# Mutations at the interface of a minibinder with RsfS

## The starting design

The starting design was a helical minibinder of 72 residues, modelled with its second helix across the β-sheet of the bacterial ribosomal silencing factor RsfS.

Target sequence: MEDKEIIDEIAKVIDEKKGEDIVVMDLTGVSETLDYFIIVTGSSQMHNKSMAQEIINSLKKKGVMMSHSEGYPEGEWILLDYGSVIVHIFMEDMRRYYQLERLWGDAKFTYIQNSRTSNK

Starting binder sequence: MFLFFMDKEEFIDEFFKLLKKFINPSSKGTKVVLYLFAKNADSEELKKFLKKYVEEKVKNEKMKKEILKVLN

Modelled complex:
Amino acid sequence: MEDKEIIDEIAKVIDEKKGEDIVVMDLTGVSETLDYFIIVTGSSQMHNKSMAQEIINSLKKKGVMMSHSEGYPEGEWILLDYGSVIVHIFMEDMRRYYQLERLWGDAKFTYIQNSRTSNK
Amino acid sequence: MFLFFMDKEEFIDEFFKLLKKFINPSSKGTKVVLYLFAKNADSEELKKFLKKYVEEKVKNEKMKKEILKVLN
């Protein structure tokens, strides 16, 4: 799968799991060793773990294997490493504390609209 | 709680606290932590601390060069 297809699948899973404030950061113009971040906020540590597991399961069904993960047991900041695509799943307070978006402010940002917000 | 308001001792303590979470020193998670602290090192003392760590512990040459560039 190409990077764009991996990103689209992850964003789809996050939207289905009701992840909030989904941002895709294109770092290819500002880093030699990082390509894409996907950043999302969950409502609880359990919600974060559930999103992480569903991302892993969905990509595995498509033949895309995760290289590495960090922070899964605690669920406050989970990192899923898919090589060129790195997924960051945060609790809101941890996202505000570290502000990864600010560190790569020169990156190209795509804000993903939650498709389920219009059903209420 | 805000990273940019830490004194030197708090900065170093938070650095190693996060590194314990991301135990693989060559992982992308470690790179994220190193970049986070390199961008927030606003004194020569903190820069020297991080430079020494990166030079001694980071084996990936592209990652090492990228982080050292931020510290210079």

Binder L18, F22, V32 and L36 covered a largely hydrophobic target surface that included F37, W77, L79 and Y98. On one flank, binder K28, K31 and E66 met the target's S31–L34 loop; on the other, the binder's N-terminus lay beside target Y97.

All structures and binding outcomes here are model predictions, and experiments might show otherwise. Each trial mutated the parent, the best design up to that point, and was compared with it. Mutated positions belong to the binder, and their contact partners to the target.

## Around the target's S31–L34 loop

Trial 1 changed F to T at position 4, E to D at 14, F to M at 22 and K to E at 28. F4 had grazed R102, E14 had hydrogen-bonded to Y98, F22 had covered E70, W77 and L79, and K28 had touched L34 and I86 while bonding to the G83 backbone. The modelled interface deteriorated, and the variant could not be placed reliably. Glutamate cannot donate lysine's hydrogen bond, which may have contributed.

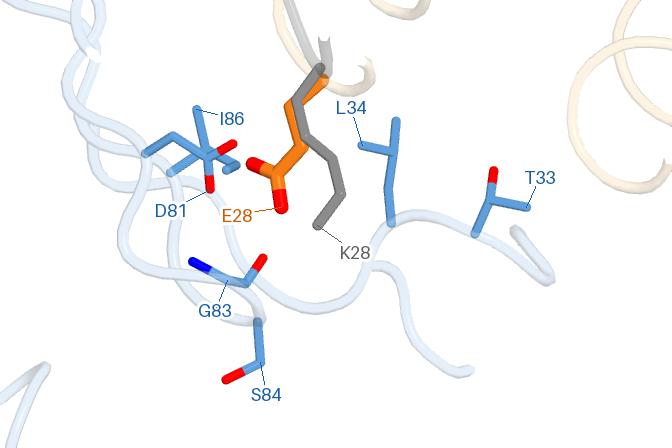
K to E at 28, overlaid on the parent's pose near target L34, G83 and I86, with the old side chain gray, the new orange and target residues blue. The close-ups each come from a single predicted structure, whose polar contacts are dashed; the text counts only contacts that most of the models share.

Trial 2 changed M to R at position 6, which had brushed Y97, and E to K at 66, which had hydrogen-bonded to S31 and T33. The pair was predicted to be damaging, and no dependable pose emerged. Lysine probably could not replace a carboxylate that accepted hydrogen bonds.

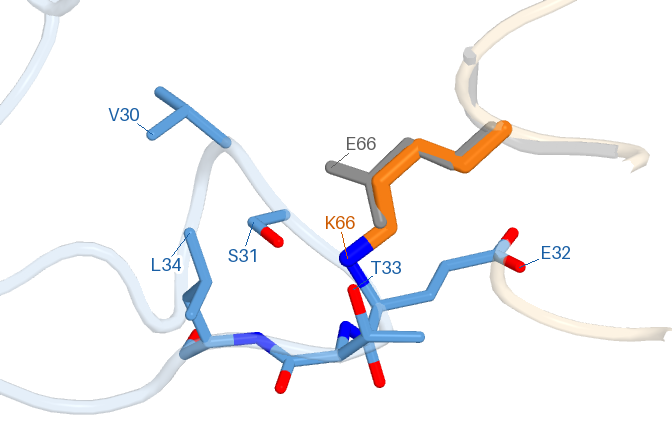
E to K at 66, overlaid on the parent's pose beside target S31 and T33.

Trial 3 combined F to W at position 2, marginally touching Y97, with A in place of K at 28, beside L34, G83 and I86. The modelled interface deteriorated sharply, leaving the pose uncertain. Alanine lacks lysine's reach and amine, although the tryptophan may also have interfered.

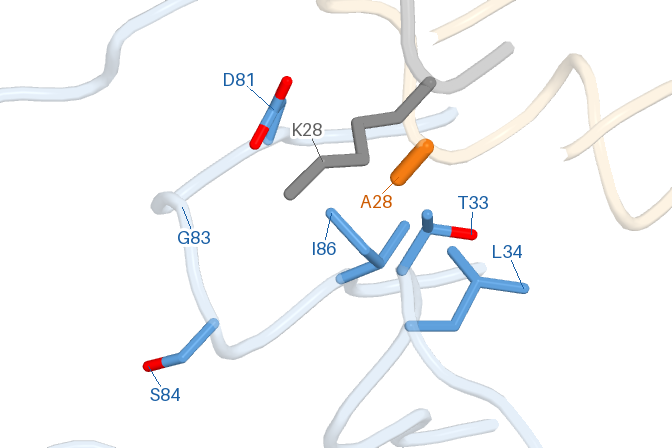
K to A at 28, overlaid on the parent's pose near target L34, G83 and I86.

Trial 4 changed E to D at position 14, the partner of Y98, and K to E at 31, which had touched L34 and hydrogen-bonded to T33. These mutations were predicted to be tolerated, with no real gain, and the parent stayed. D14 bonded to both Y97 and Y98, and E31 retained the T33 bond. Binder E66, however, lost its bonds to S31 and T33, so gains and losses may have cancelled.

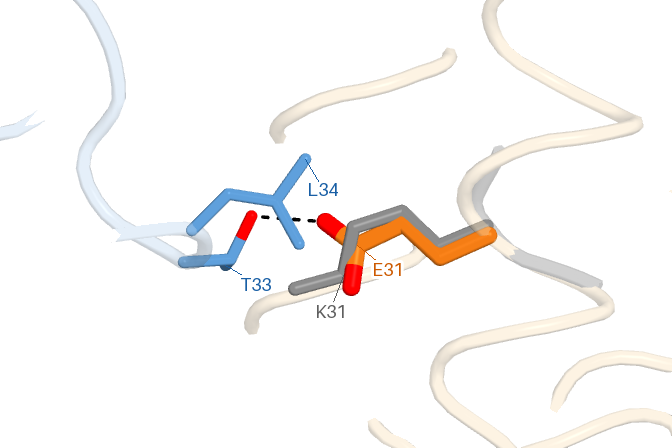
K to E at 31 beside target T33 and L34.

Trial 5 changed N to R at position 24, in a loop skimming H68, and K to F at 31, against T33 and L34. The modelled interface improved greatly, and this variant became the parent. R24 lay against H68 and hydrogen-bonded to it, F31 covered T33 and L34, and binder K62 and M63 joined the same target loop. The ring plausibly suited these partly nonpolar side chains, but neither mutation was tested alone.

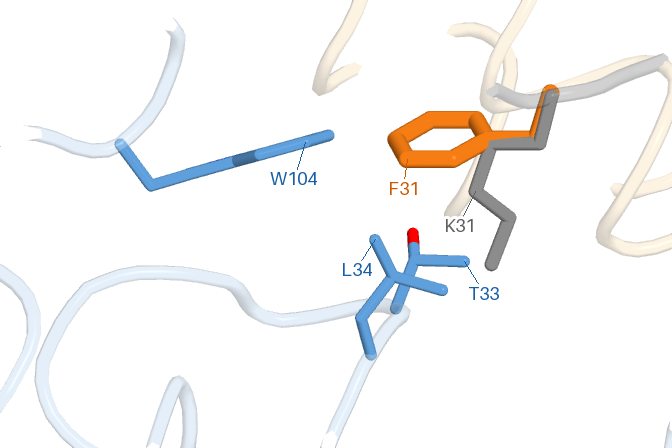
K to F at 31 with target T33, L34 and W104.

Trial 6 changed S to M at position 27, at the fringe of H68, and E to L at 66, whose bonds now included the backbone of E32 and T33. The combination was predicted to be severely damaging. M27 found no stable partner, and L66 merely grazed the loop, probably because a hydrocarbon side chain cannot hydrogen-bond.

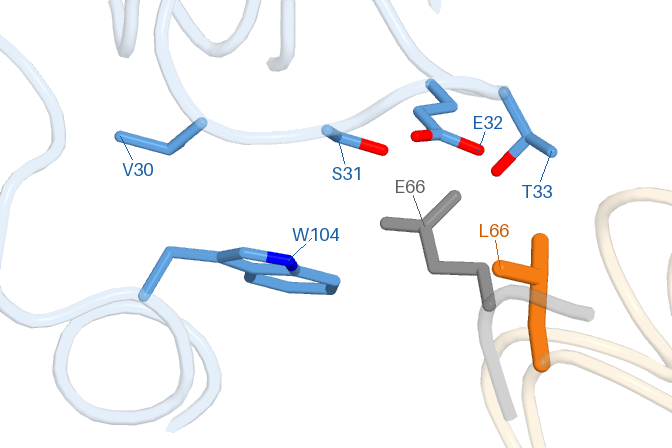
E to L at 66 beside target S31, E32 and T33.

Trial 7 made two mutations in helix 2: V to T at position 32, seated among F37, W77, H88 and L100, and Y to L at 35, against L103 and W104. The modelled interface deteriorated. T32 lost W77 and H88, and L35 kept only W104. A hydroxyl in a hydrophobic site and a smaller neighbour were both plausible causes.

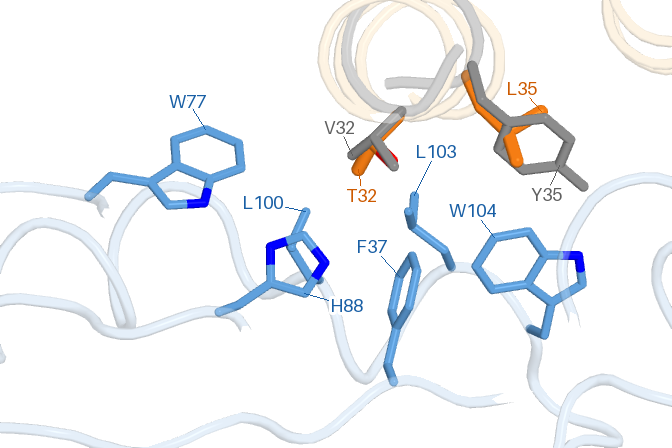
V to T at 32 and Y to L at 35, with target F37, W77, H88, L103 and W104.

Trial 8 changed L to I at position 18, R to I at 24, M to I at 63 and E to D at 66. The old residues had contacted W77 and Y98, H68, T33, and S31 through T33, respectively. Together the mutations were predicted to be damaging. I18 lost W77, while I24 and I63 made only glancing contact. D66, apparently too short, bonded only to T33 and sat near the like charge of E32.

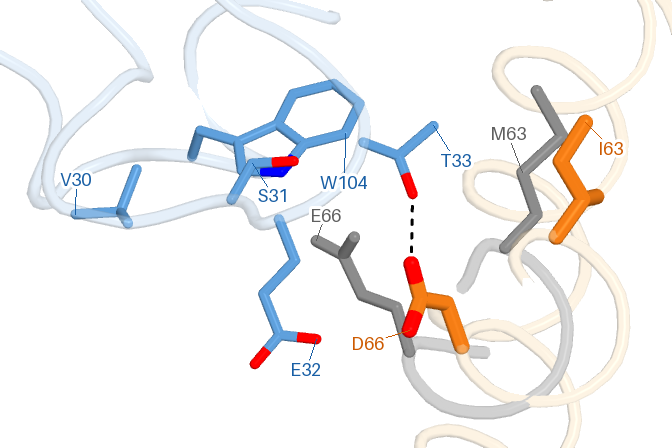
E to D at 66 and M to I at 63 near target S31, E32 and T33.

## Helix 1 and the following loop

Trial 9 changed K to I at position 21 and I to S at 23, both in slight contact with E70 in the parent. The modelled interface improved, and both mutations were carried forward. The new side chains remained peripheral, but the backbone of binder R24 gained a hydrogen bond to E70. The loop may have settled differently, though direct contacts explained little.

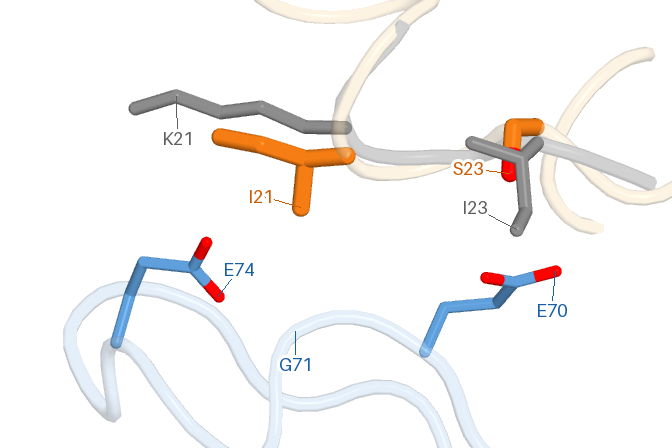
K to I at 21 and I to S at 23 near target E70, G71 and E74.

Trial 10 changed F to T at position 2, I to F at 21, R to H at 24 and E to K at 55. F2 had rested on Y97, I21 had skimmed E70, G71 and E74, R24 had engaged H68 and E70, and E55 had lacked a partner. The set was predicted to be damaging. T2 and H24 retained only faint contacts, perhaps through shorter reach, and F21 and K55 added nothing evident.

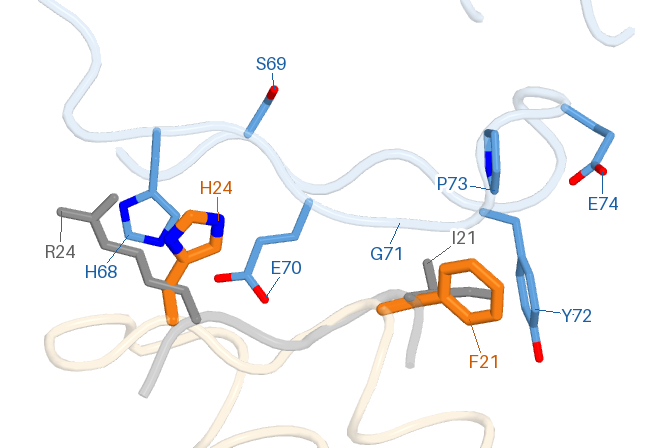
I to F at 21 and R to H at 24 near target H68, E70 and G71.

Trial 11 changed E to V at position 14, bonded to Y98, and F to Y at 22, over E70, W77 and L79. A large deterioration of the modelled interface followed. Y22 kept its contacts and added a bond to the W77 backbone, but V14 could not bond to Y98, and binder L18 lost W77. The extra hydroxyl apparently did not compensate.

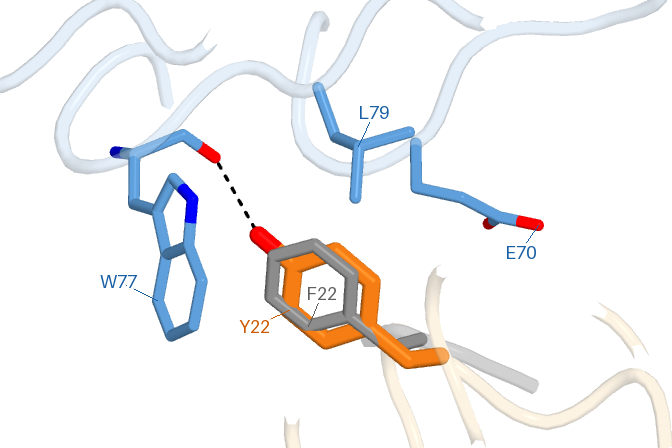
F to Y at 22 against target E70, W77 and L79.

## Helix 2 and the target's sheet

Trial 12 changed F to D at position 5, E to D at 14, S to G at 26 and V to I at 32. F5 and S26 had lacked stable contacts, E14 had bonded to Y98, and V32 had touched F37, W77, H88 and L100. The set was predicted to be advantageous and became the parent. D14 bonded to both Y97 and Y98, and I32 exchanged L100 for L34. Isoleucine may have filled the site better, but its contribution was not isolated.

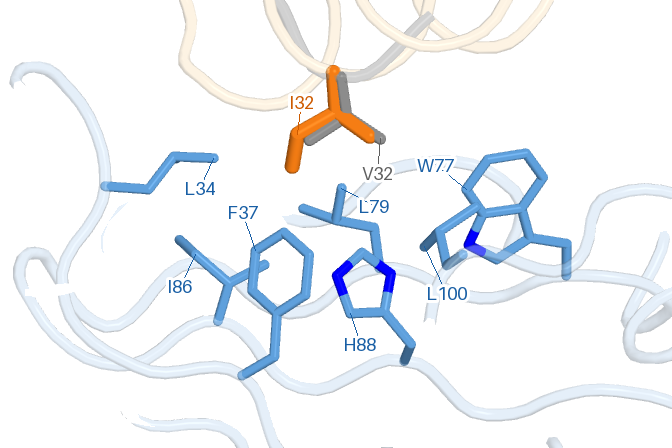
V to I at 32 among target L34, F37, W77, H88 and L100.

Trial 13 changed F to L at position 22, R to K at 24, I to Q at 32 and L to A at 36. R24 had touched H68, and the others had surrounded W77, with L36 also reaching Y98, L100 and L103. The modelled interface deteriorated severely, and no reliable pose was found. Smaller or polar side chains probably left the hydrophobic centre poorly covered.

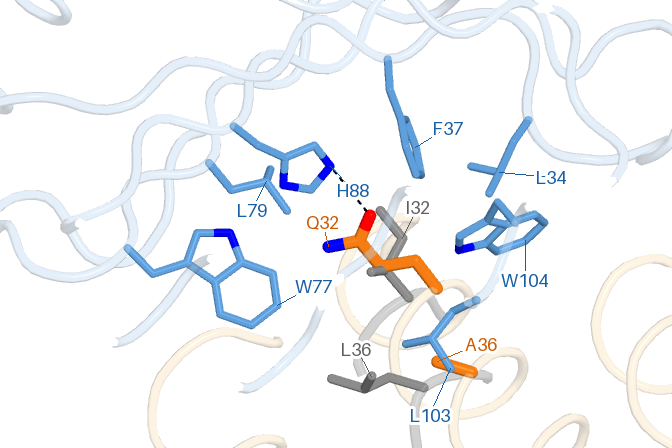
I to Q at 32 and L to A at 36, with target F37, W77, H88 and L103.

Trial 14 changed I to H at position 21, R to Y at 24, K to V at 28 and I to M at 32. Their partners had been E74, H68, the L34, G83 and I86 group, and the site around F37 and W77, respectively. The prediction was of heavy damage. H21 bonded to the W77 backbone and Y24 kept H68, but V28 lost L34 and G83, and M32 lost L34 and W77. Those losses probably outweighed the new bond.

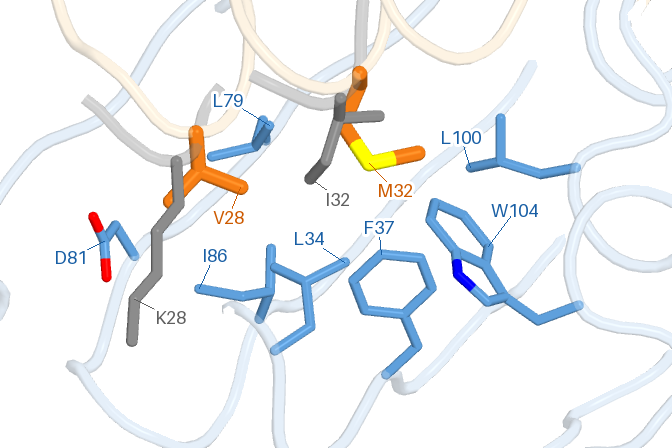
I to M at 32 and K to V at 28 near target L34, F37 and I86.

## The N-terminal loop and the flanks

Trial 15 changed F to E at position 2, F to Y at 4, D to W at 14 and G to F at 29. F2 had lain against R96 and Q99, D14 had bonded to Y97 and Y98, and F4 and G29 had grazed Q99 and L79, respectively. The modelled interface deteriorated markedly. F29 reached E70 and L79, but E2 and Y4 made little or no contact, W14 lost aspartate's bonds, and binder L3 lost its backbone bond to Y97. The N-terminal loop had probably loosened.

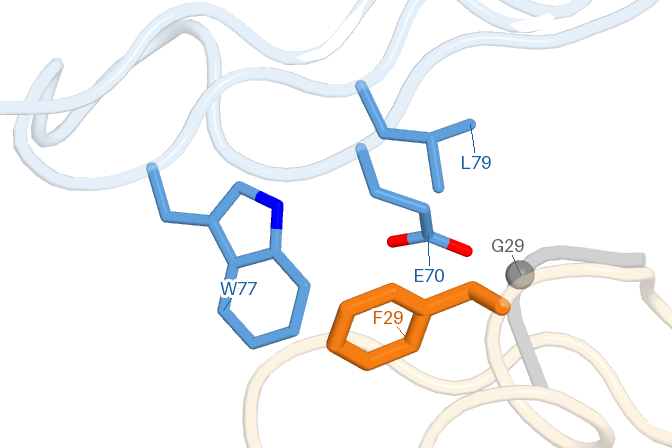
G to F at 29 near target E70, W77 and L79.

Trial 16 changed F to K at position 2, against R96 and Q99, and K to P at 8, which had no steady partner. This was predicted to be damaging. Neither new residue held a contact, and the bond from binder L3 to Y97 disappeared. Loss of the ring, or proline distorting helix 1, could have been responsible.

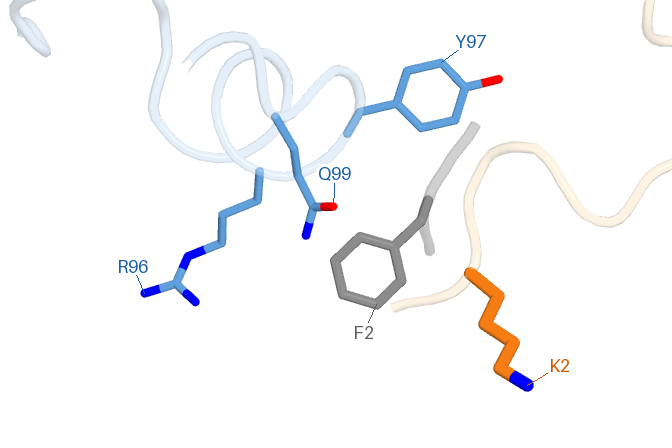
F to K at 2 near target R96, Y97 and Q99.

Trial 17 changed F to M at position 2, beside R96 and Q99, and F to I at 31, over T33 and L34. Here the modelled interface deteriorated greatly. M2 only brushed Q99 and I31 had no lasting contact, suggesting that hydrophobicity alone did not replace these rings.

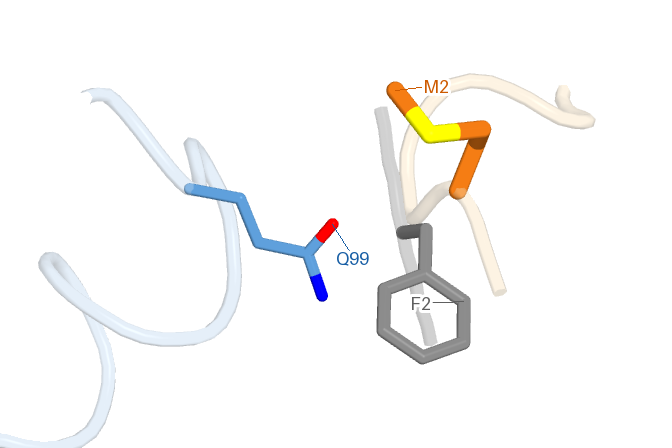
F to M at 2 near target Q99, with the parent overlaid on the new pose.

Trial 18 changed F to L at position 22, over E70, W77 and L79, and E to N at 66, bonded along S31 through T33. The pair was predicted to be strongly damaging. L22 lost L79, N66 bonded only to T33, and binder I32 and L36 shed contacts. Both replacements may have been too short.

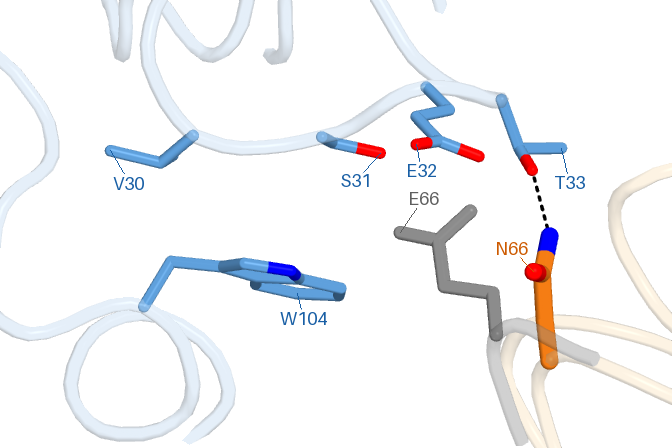
E to N at 66 beside target S31, E32 and T33.

## What RsfS wants from a binder

The best design came from trial 12 and retained the mutations of trials 5 and 9. Its modelled interface was confidently predicted and greatly improved over the start.

Final binder sequence: MFLFDMDKEEFIDDFFKLLKIFSRPGSKGTFIVLYLFAKNADSEELKKFLKKYVEEKVKNEKMKKEILKVLN

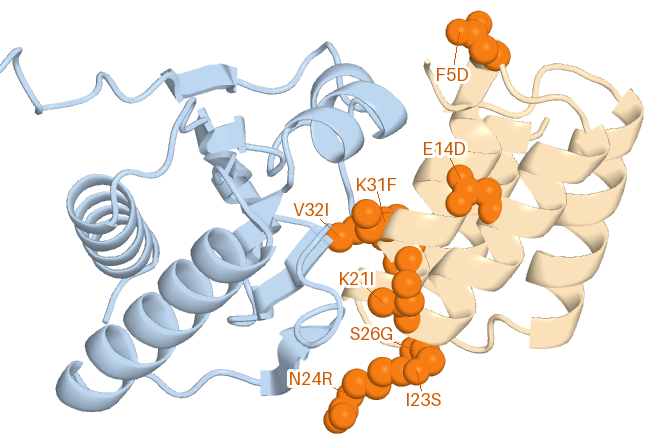
The final complex, with the target pale blue, the binder pale orange and side chains differing from the start as orange spheres.

Because mutations came in groups, individual preferences remain inferences. The predictions favor a hydrophobic centre of binder L18, F22, I32 and L36 around target W77, extended by binder Y35 against target L103 and W104. They also favor aromatic rings at binder position 31, over target T33 and L34, and at position 2, beside target R96 and Q99.

At the rim, the predictions favor polar side chains of suitable length: a carboxylate at binder position 14 for target Y97 and Y98, arginine at 24 for target H68, lysine at 28 for the target G83 backbone, and glutamate at 66 for the target loop around T33. They disfavor smaller or polar residues in the centre, removal of the flanking rings, and shortening or reversing the charge of binder K28 or E66.